Substitutions in an antibody against PTS glucose transporter subunit IIA

The target is PTS glucose transporter subunit IIA from a Scrofimicrobium species, possibly just one domain of the protein: MSRDFILEAPVRGTVSPLAQVPDRAFADEMLGPGIALDPTDTGTVTVGAPAAGLIRTIHPHAFVLQVSPKLAALVHLGIDTYRAGADQFKMLIEPGRYVNRMEPIIEWNIDRTVESKFAPWVVVTILGFHTDEMSLTPAVEYGDRVCPGQQILQLHCDQD

The starting antibody Fv, numbered sequentially along each chain: VH: EVKLEESGGGLVQPGGSMKLSCVASGFKISLTPMNWVRQSPEKGLDWVAEIDVKELDIVTHYAESVKGRFTISRDDSKNSVYLQMNNLRPEDTGIYYCTPGRNPFGYWGQGTLVTVSA VL: DVVMTQTPLSLPVSLGDQASISCRSSQSLVSKNGENMLHWFLQKPGQSPKLLIYKASNRHSGVPERFSGSGSGTDFTLKISRVEAEDLGVYFCSQTLKTPYTFGGGTKLEIK

A model of the two together, with the target as the first chain:
């Protein structure tokens, strides 16, 4: 029995392939396949959950949302922002909590991130992706502008 | 910048044990599959072991030639991967590399030499 | 296990020549996403392998345009349009579709 998962844009932005992200680990898909968003909002934005699931871990700049027993989405806010001051981010959810699609997860001051010289790319990657059993299809085209909650990725899993 | 530094190799007698370490920088190993690959003049490049990033289902895979003798592990707080090698044989001799990622073997350290000789 | 076969084992060239290296797998390397999980590496003397081409045809960052990869399924080719001295060494293909991950035996690109 196969299963499909839909992931939605956690922020407003312009869709980009991971290959254009200025971070080799993301660009080379070391963490898994996915999509990038170049945010178009300014000021403080609310980052939404891209699907319903369990928040496994959360940091000021990133969270891991478990969508099935073996699969999770990583949402990462900006590049090298693990080194940024935590005052650019406000975590709204405790780890271990189940959330619904687009539930607010992090408040993010994008302007503060850019002022501190960090690139504000948002990365959504699939952890636990296995190329022999799964496929990931963009639901949008590169260069498209998306709104929070708009479908951006479809994950198909073969289930034995 | 993605970097990997292997260490812990050396000379060991057959039947002995050794633990290799790999320190990674530029990414978090907890989010990436990590692999050990070895190289010898006689066998060429030879995949050894993998530890997968699945947080609920940490999964390890081993080449048949090392299964039961080698154990791959990681310490996320030190951003490090290890290879515990027991009951070493002369055919385990080679340079051992650790390499990350689902976009395969894209980065390699300098390697660490393991010599198993009487 | 997926067996990877490279030809030739040795490829003597003159600088400026075109070079072509073949890699054949015993099974299809096409993933569920339709990608070929076949990769090419160069190892220069005394150095670690370095990724050149991933997923059959994509150049890794910093790899000169004279390198190109092609093929699909079970048959793959690495081409160097104009060989330079820095290109000399041993070339390997590998597959990462499924464990055990496997490598070709290598092709030594060397001066005639």
């Amino acid at each position: 029995m196969s299963r499909d998962f839909i992931l939605e844009a956690p922020v407003r932005g312009t869709v980009s392939p991971l290959a254009q992200v200025p971070d080799r680990a993301f660009a080379d898909e070391m963490l898994g396949p996915g999509i990038a968003l170049d945010p178009t909002d300014t000021g403080t934005v609310t980052v939404g959950a891209p699907a319903a699931g369990l928040i496994r871990t959360i940091h000021p700049h990133a969270f891991v949302l478990q969508v099935s027993p073996k699969l999770a989405a990583l949402v990462h806010l900006g590049i090298d922002t693990y080194r940024a001051g935590a005052d650019q981010f406000k975590m709204l959810i405790e780890p271990g909590r189940y959330v619904n699609r687009m539930e607010p997860i992090i408040e993010w001051n994008i302007d503060r991130t850019v002022e501190s010289k960090f690139a504000p790319w948002v990365v959504v990657t699939i952890l636990g992706f296995h190329t022999d059993e799964m496929s990931l299809t963009p639901a949008v085209e590169y260069g498209d502008r998306v709104c929070p909650g708009q479908q951006i990725l479809q994950l198909h899993c073969d289930q034995d | 910048e993605v970097k990997l530094e292997e260490s812990g190799g050396g000379l060991v007698q057959p039947g002995g044990s050794m633990k290799l370490s790999c320190v990674a920088s530029g990414f978090k190993i907890s989010l990436t599959p990590m692999n050990w690959v070895r190289q010898s003049p006689e066998k060429g490049l030879d995949w050894v072991a993998e530890i997968d990033v699945k947080e609920l289902d940490i999964v390890t895979h081993y080449a048949e030639s090392v299964k039961g003798r080698f154990t791959i592990s990681r310490d996320d707080s030190k951003n490090s991967v290890y290879l515990q090698m027991n009951n070493l044989r002369p055919e385990d001799t080679g340079i051992y590399y650790c390499t990350p990622g689902r976009n395969p073997f894209g980065y390699w350290g300098q390697g660490t030499l393991v010599t198993v000789s009487a | 296990d997926v067996v990877m076969t490279q030809t030739p084992l040795s490829l003597p060239v003159s600088l400026g020549d075109q070079a072509s290296i073949s890699c054949r797998s015993s099974q299809s390397l096409v993933s569920k996403n339709g990608e070929n999980m076949l990769h090419w590496f160069l190892q220069k003397p005394g150095q670690s392998p370095k990724l050149l081409i991933y997923k059959a045809s994509n150049r890794h960052s910093g790899v000169p345009e004279r390198f190109s990869g092609s093929g699909s399924g079970t048959d793959f080719t690495l081409k160097i349009s104009r060989v330079e001295a820095e290109d000399l060494g041993v070339y390997f293909c590998s597959q990462t579709l499924k464990t055990p991950y496997t490598f070709g035996g290598g092709t030594k690109l060397e001066i005639k």

Every structure and effect described here comes from computational prediction, not from measurement.

1. With lysine in place of heavy Asn103 and aspartate in place of light His60, the mutant badly underperforms in silico. Both original residues hydrogen-bond to target Asp28, the asparagine through the target's backbone. An aspartate facing Asp28 could be repelled, but the mutant cannot be placed reliably on the target, so neither substitution can be singled out. The starting design stays as the parent sequence.

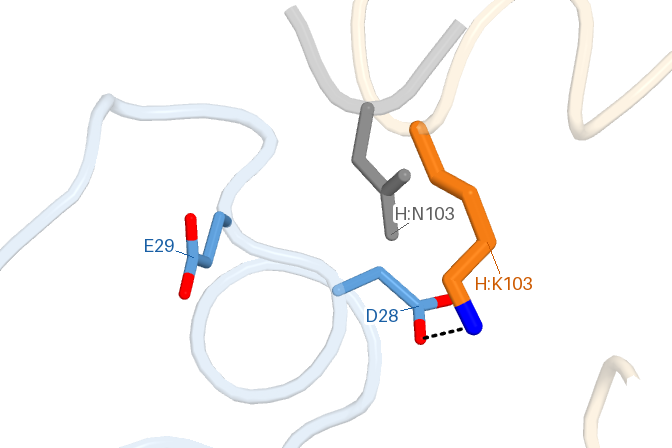
Lysine in place of heavy Asn103 near target Asp28 and Glu29, with the old side chain gray, the new one orange and target residues blue. The close-ups each come from a single predicted structure, whose polar contacts are dashed; the text goes by what most predictions agree on, which may be fewer bonds.

2. Phenylalanine in place of light Lys32 lowers predicted affinity. The backbone hydrogen bond to target Thr131 survives, as does packing along target Asp132, Glu133 and Met134. The ring also reaches target His156, but it cannot form the lysine's salt bridge with target Asp158. This acidic patch seems to prefer a positive charge to extra bulk, and the lysine stays.

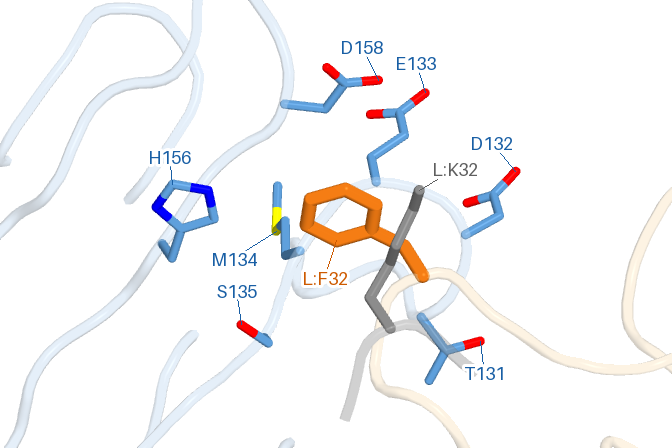
Phenylalanine in place of light Lys32, with target Thr131 through Ser135, His156 and Asp158.

3. Tyrosine in place of heavy Phe27 has a positive predicted effect. The ring still rests on target Met30 and now touches target Ala25. Elsewhere, heavy Asp57 gains a salt bridge with target Arg56, heavy Leu31 reaches target Leu74, and light Leu97 meets target Asp132. Heavy Val2 loses target Met30, and light His60 loses its bond to target Asp28. The gain may reflect this wider resettling more than the added hydroxyl. This mutant becomes the parent sequence.

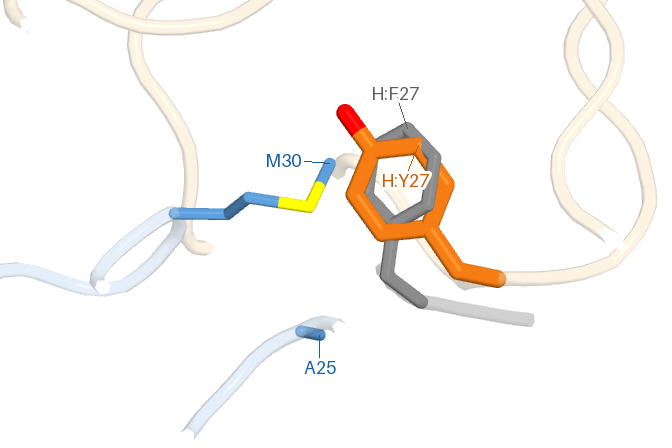
Tyrosine in place of heavy Phe27, with target Ala25 and Met30.

4. Asparagine in place of heavy Asp57 leaves predicted affinity about level. The neutral amide gives up the salt bridge and only grazes target Arg56 and Pro69, while heavy Glu55 picks up a hydrogen bond to target Thr57. Either that bond compensates or the salt bridge contributes little. The parent sequence is retained.

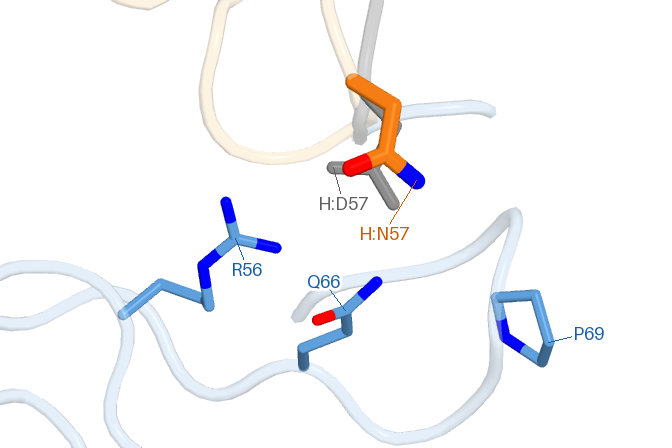
Asparagine in place of heavy Asp57, with target Arg56, Gln66 and Pro69.

5. With isoleucine in place of heavy Thr32, predicted affinity rises sharply. In the parent sequence the threonine contacts only target Met30, whereas isoleucine covers target Leu31 too. It keeps threonine's branched shape but trades the hydroxyl for hydrocarbon, which probably suits these two nonpolar neighbors. Heavy Val2 also gains target Arg24, and the improvement comes despite a lost salt bridge between light Lys55 and target Glu29. The isoleucine is carried forward.

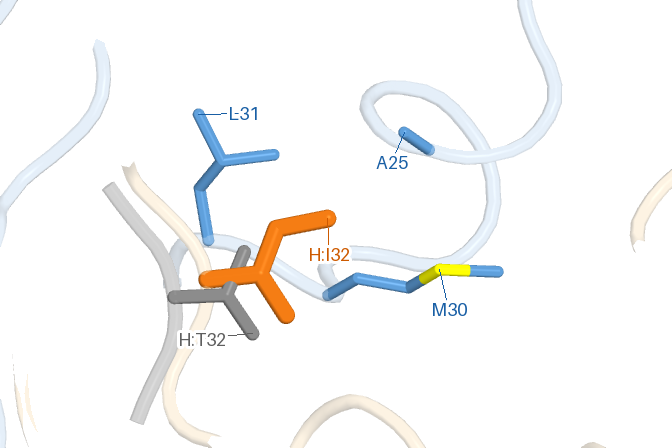
Isoleucine in place of heavy Thr32, with target Ala25, Met30 and Leu31.

6. The predicted effect of aspartate in place of heavy Leu31, together with leucine in place of heavy Asp57, is strongly negative. Heavy position 31 keeps target Leu31 but loses target Leu74, and a carboxylate is likely a poor match for that greasy surface. The new leucine forfeits the salt bridge to target Arg56 and only brushes target Pro69 and Lys70. Either substitution could be responsible, and neither is kept.

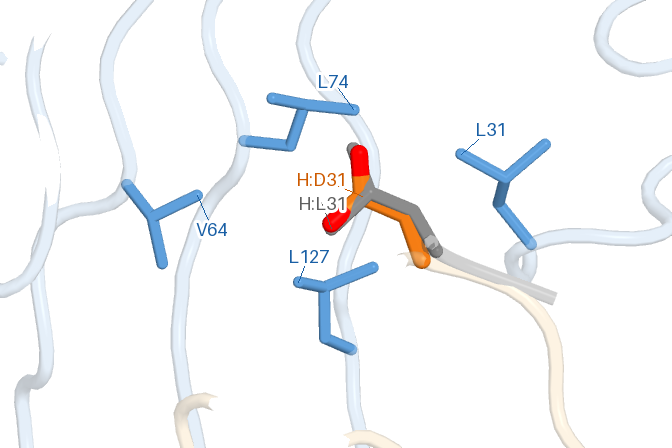
Aspartate in place of heavy Leu31, with target Leu31, Val64, Leu74 and Leu127.

7. The mutant with tyrosine in place of light Met37 underperforms in silico. Both side chains lie against target Thr131, and light Lys55 even regains its salt bridge to target Glu29, so the contacts do not account for the drop. Methionine stays.

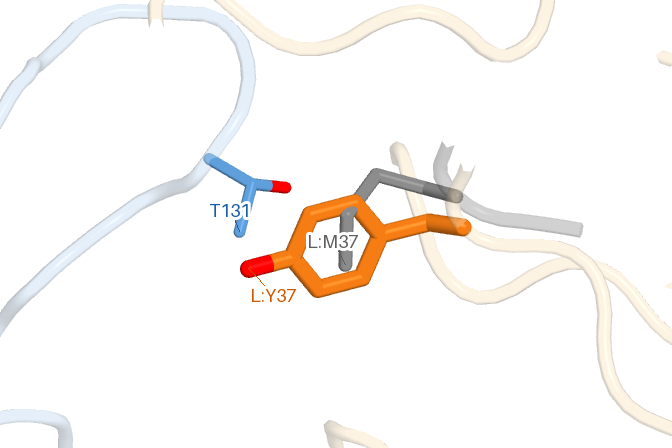
Tyrosine in place of light Met37, with target Thr131.

8. Carrying phenylalanine in place of heavy Tyr27 and asparagine in place of heavy Pro104, this mutant outperforms the parent sequence in silico. By now the tyrosine only skims target Met30, and the restored phenylalanine sits against it more fully. Neither residue at heavy position 104 holds a steady target contact, though removing a proline could let CDR-H3 relax. Heavy Arg102 gains target His130, and heavy Leu31 gains target Leu127. The credit cannot be divided, and both substitutions enter the parent sequence.

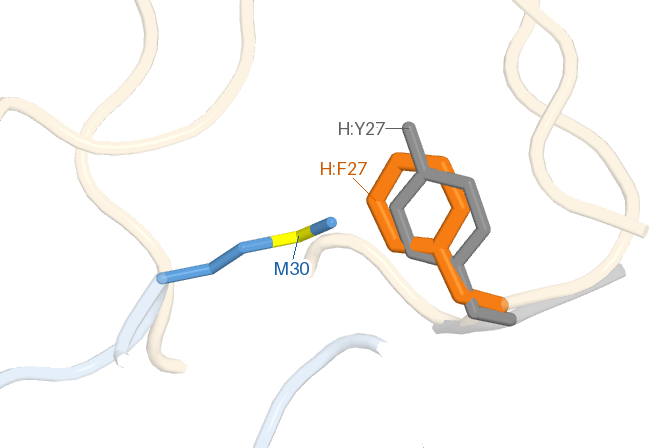
Phenylalanine in place of heavy Tyr27, with target Met30.

9. Alanine in place of light Thr96 makes little predicted difference. Either residue is at the fringe of target Thr131, so there is probably little to lose by trimming it. Light Leu97 drops its backbone hydrogen bond to target Thr131, while heavy Asn104 gains a bond to the backbone of target Asp28. The substitution is not adopted.

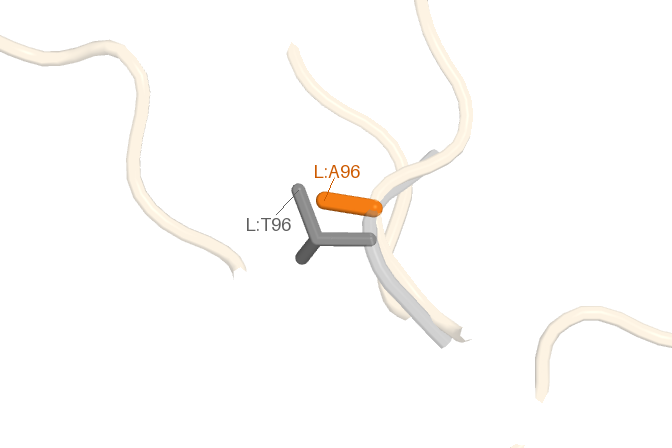
Alanine in place of light Thr96, with no target residue near enough to be drawn.

10. Predicted affinity falls steeply with glutamate in place of heavy Asp57. The charge is the same, yet the longer side chain loses the salt bridge to target Arg56 and finds no stable partner. Heavy Glu55 also loses its backbone bond to that arginine and moves against target Pro69 and Lys70, while heavy Leu31 loses target Leu74. Since asparagine is tolerated in an earlier parent sequence, length and loop fit probably matter more here than charge. Aspartate stays.

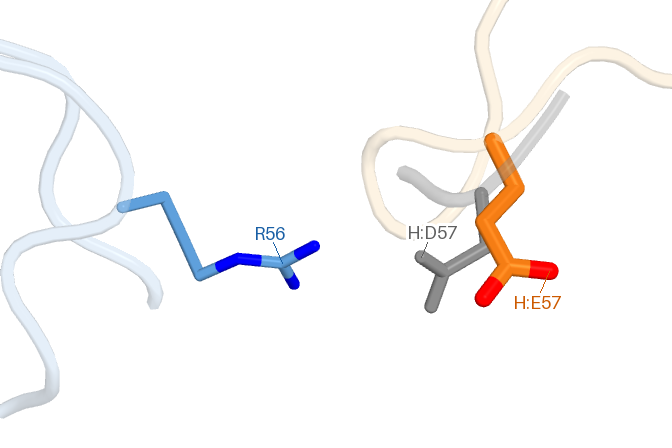
Glutamate in place of heavy Asp57, with target Arg56.

11. Aspartate in place of heavy Lys54 has a large negative predicted effect. The lysine's backbone hydrogen-bonds to target Arg56, whereas the aspartate merely grazes target Gly128. Heavy Leu56 also comes away from target Leu71 and Leu127. A backbone bond needs no particular side chain, so its loss suggests a displaced CDR-H2, perhaps because the loop already carries acidic Glu55 and Asp57. The parent sequence is unchanged.

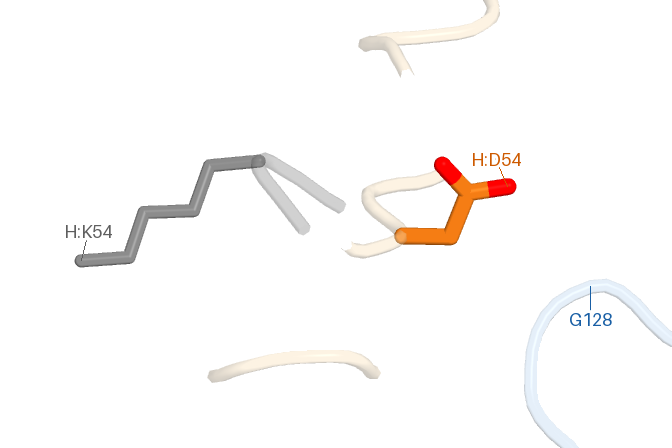
Aspartate in place of heavy Lys54 near target Gly128, with the old binder laid onto the new pose.

12. Isoleucine in place of heavy Leu31, paired with threonine in place of heavy Arg102, underperforms by a wide margin in silico. The leucine spans target Leu31, Val64, Leu74 and Leu127, but isoleucine, which branches closer to the backbone, keeps only the first and last. Threonine appears too short to replace the arginine's hydrogen bond to the backbone of target Phe129 or its contact with target His130. The salt bridge from heavy Asp57 to target Arg56 disappears too. Both sites lose contacts, and the pair is dropped.

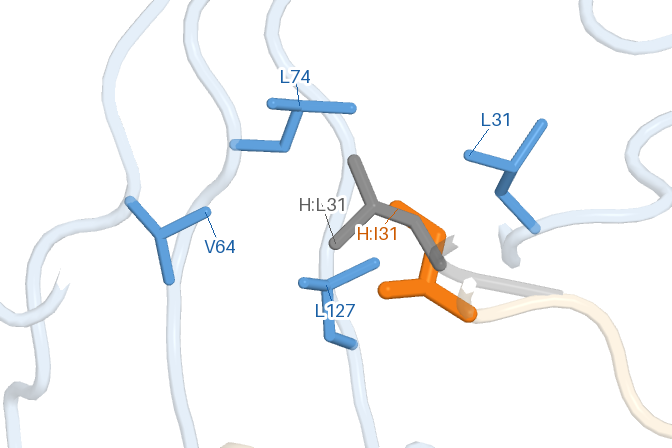
Isoleucine in place of heavy Leu31, with target Leu31, Val64, Leu74 and Leu127.

13. With serine in place of heavy Arg102 and leucine in place of light Asn33, predicted affinity falls a long way. Serine, like threonine, makes no lasting target contact. The leucine lies against target Phe129, Ser135 and Leu136, but lacks the amide that hydrogen-bonds to the backbone of target Leu136. Two bonds to the target's backbone thus go at once, and the added nonpolar contact apparently cannot make up for the losses. Neither substitution is kept.

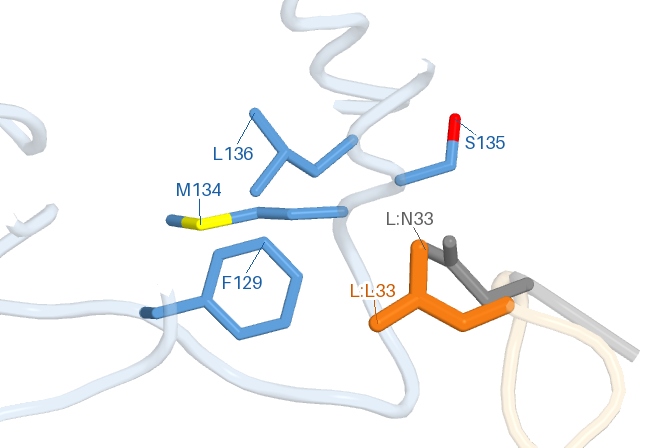
Leucine in place of light Asn33, with target Phe129, Met134, Ser135 and Leu136.

14. Methionine in place of heavy Leu56 and valine in place of heavy Pro100 together have a strongly negative predicted effect. The leucine nestles against target Lys70, Leu71 and Leu127, while the more flexible methionine lies on target Arg56, Val64 and Ala72. Heavy Glu55 loses its backbone bond to target Arg56, although heavy Lys54 gains a salt bridge with target Glu133. Valine still touches target Met30 but lacks proline's backbone constraint. Either loop could be the problem, and the parent sequence stands.

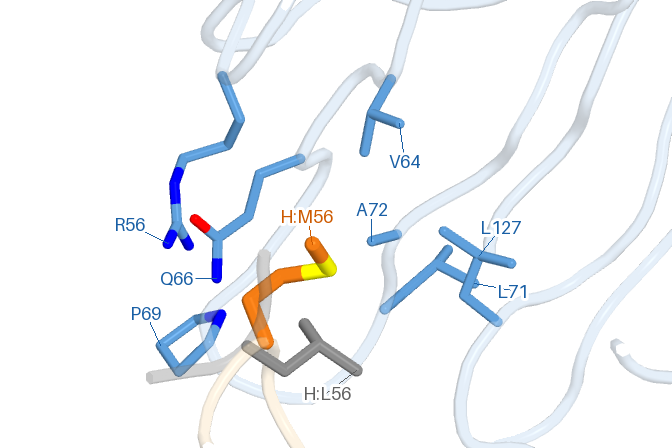
Methionine in place of heavy Leu56, with target Arg56, Val64, Ala72, Leu71, Leu127 and their neighbors.

15. The mutant with phenylalanine in place of heavy Leu31 roughly matches the parent sequence in silico. The ring covers the same target residues, Leu31, Val64, Leu74 and Leu127, and heavy Leu56 adds a contact with target Gln66. The patch seems to accept a larger hydrophobic group without rewarding it, so leucine stays.

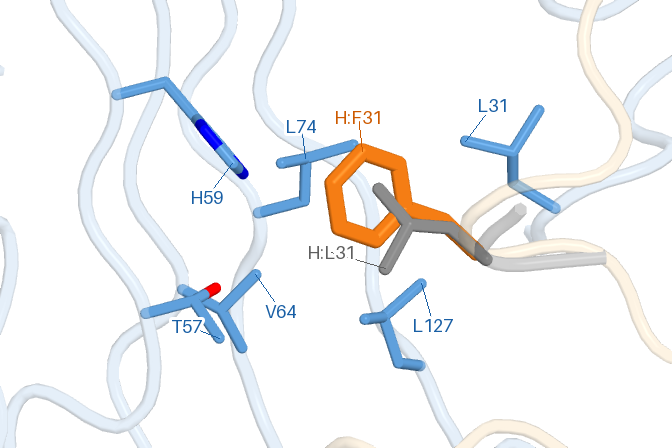
Phenylalanine in place of heavy Leu31, with target Leu31, Thr57, His59, Val64, Leu74 and Leu127.

16. Tryptophan in place of heavy Gly101, with tyrosine in place of light Ser61, sharply lowers predicted affinity. Like the small residues they replace, the rings hardly meet target Met30 and Arg24, respectively. Heavy Val2 loses target Met30, but the contacts explain little of so large a fall. CDR-H3 may need glycine's flexibility, though this pair cannot establish that. Both are discarded.

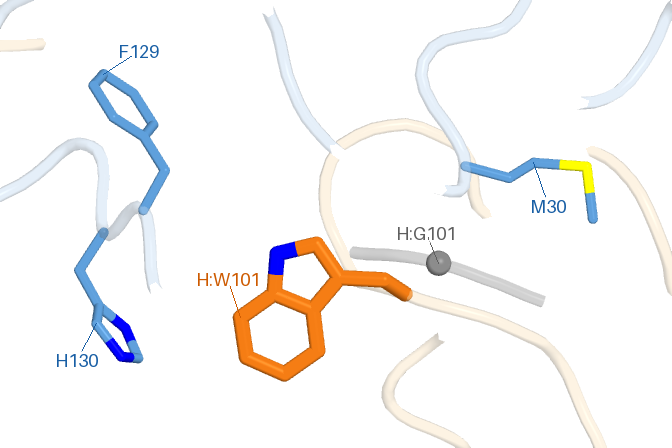
Tryptophan in place of heavy Gly101, with target Met30, Phe129 and His130.

17. Predicted affinity holds about steady with histidine in place of light Leu97. It preserves the backbone bond to target Thr131 and the packing on target Thr131 and Asp132, and adds a side-chain hydrogen bond to that threonine. Meanwhile heavy Leu31 loses target Leu127. The extra bond brings no net gain, and the substitution is not adopted.

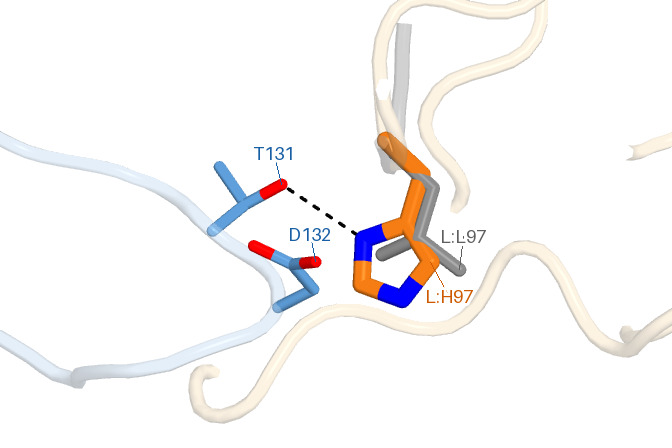
Histidine in place of light Leu97, with target Thr131 and Asp132.

The best design is mutant 8, which far outperforms the start in silico and has a confidently predicted interface. With heavy position 27 back to phenylalanine, it differs from the start only by isoleucine in place of heavy Thr32 and asparagine in place of heavy Pro104.

Its sequence: VH: EVKLEESGGGLVQPGGSMKLSCVASGFKISLIPMNWVRQSPEKGLDWVAEIDVKELDIVTHYAESVKGRFTISRDDSKNSVYLQMNNLRPEDTGIYYCTPGRNNFGYWGQGTLVTVSA VL: DVVMTQTPLSLPVSLGDQASISCRSSQSLVSKNGENMLHWFLQKPGQSPKLLIYKASNRHSGVPERFSGSGSGTDFTLKISRVEAEDLGVYFCSQTLKTPYTFGGGTKLEIK

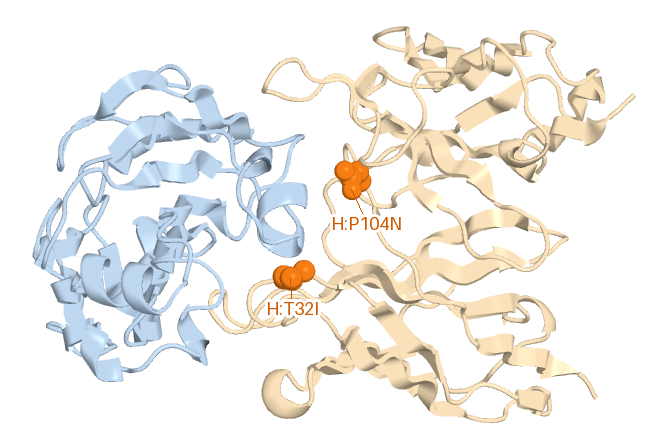
The whole final complex, with the target pale blue, the binder pale orange and the side chains that differ from the start as orange spheres.

Above all, the predictions favor nonpolar cover for target Met30 and Leu31. Isoleucine at heavy position 32 gives the largest gain traceable to one substitution, and heavy Val2, Phe27, Pro100 and Tyr107 also gather around the methionine, with Tyr107 hydrogen-bonding to target Asp28. Heavy position 31 suits leucine or phenylalanine, either of which also reaches target Val64, Leu74 and Leu127.

Around target Arg56, the predictions favor keeping heavy Lys54, Glu55 and Leu56, with a short aspartate or asparagine at heavy position 57. Along target residues 129 to 136, they favor side chains that can bond to exposed backbone, namely heavy Arg102 and light Asn33, although these are only replaced in paired substitutions. Light Lys32 supplies a positive charge for target Asp158, while light positions 96 and 97 tolerate alanine and histidine, respectively.

The single substitutions that the predictions argue against are aspartate at heavy position 54, glutamate at heavy position 57, phenylalanine at light position 32 and tyrosine at light position 37. Less certainly, they discourage shortening heavy Arg102, putting a charge at heavy position 31, or adding large rings where they find little target surface to cover.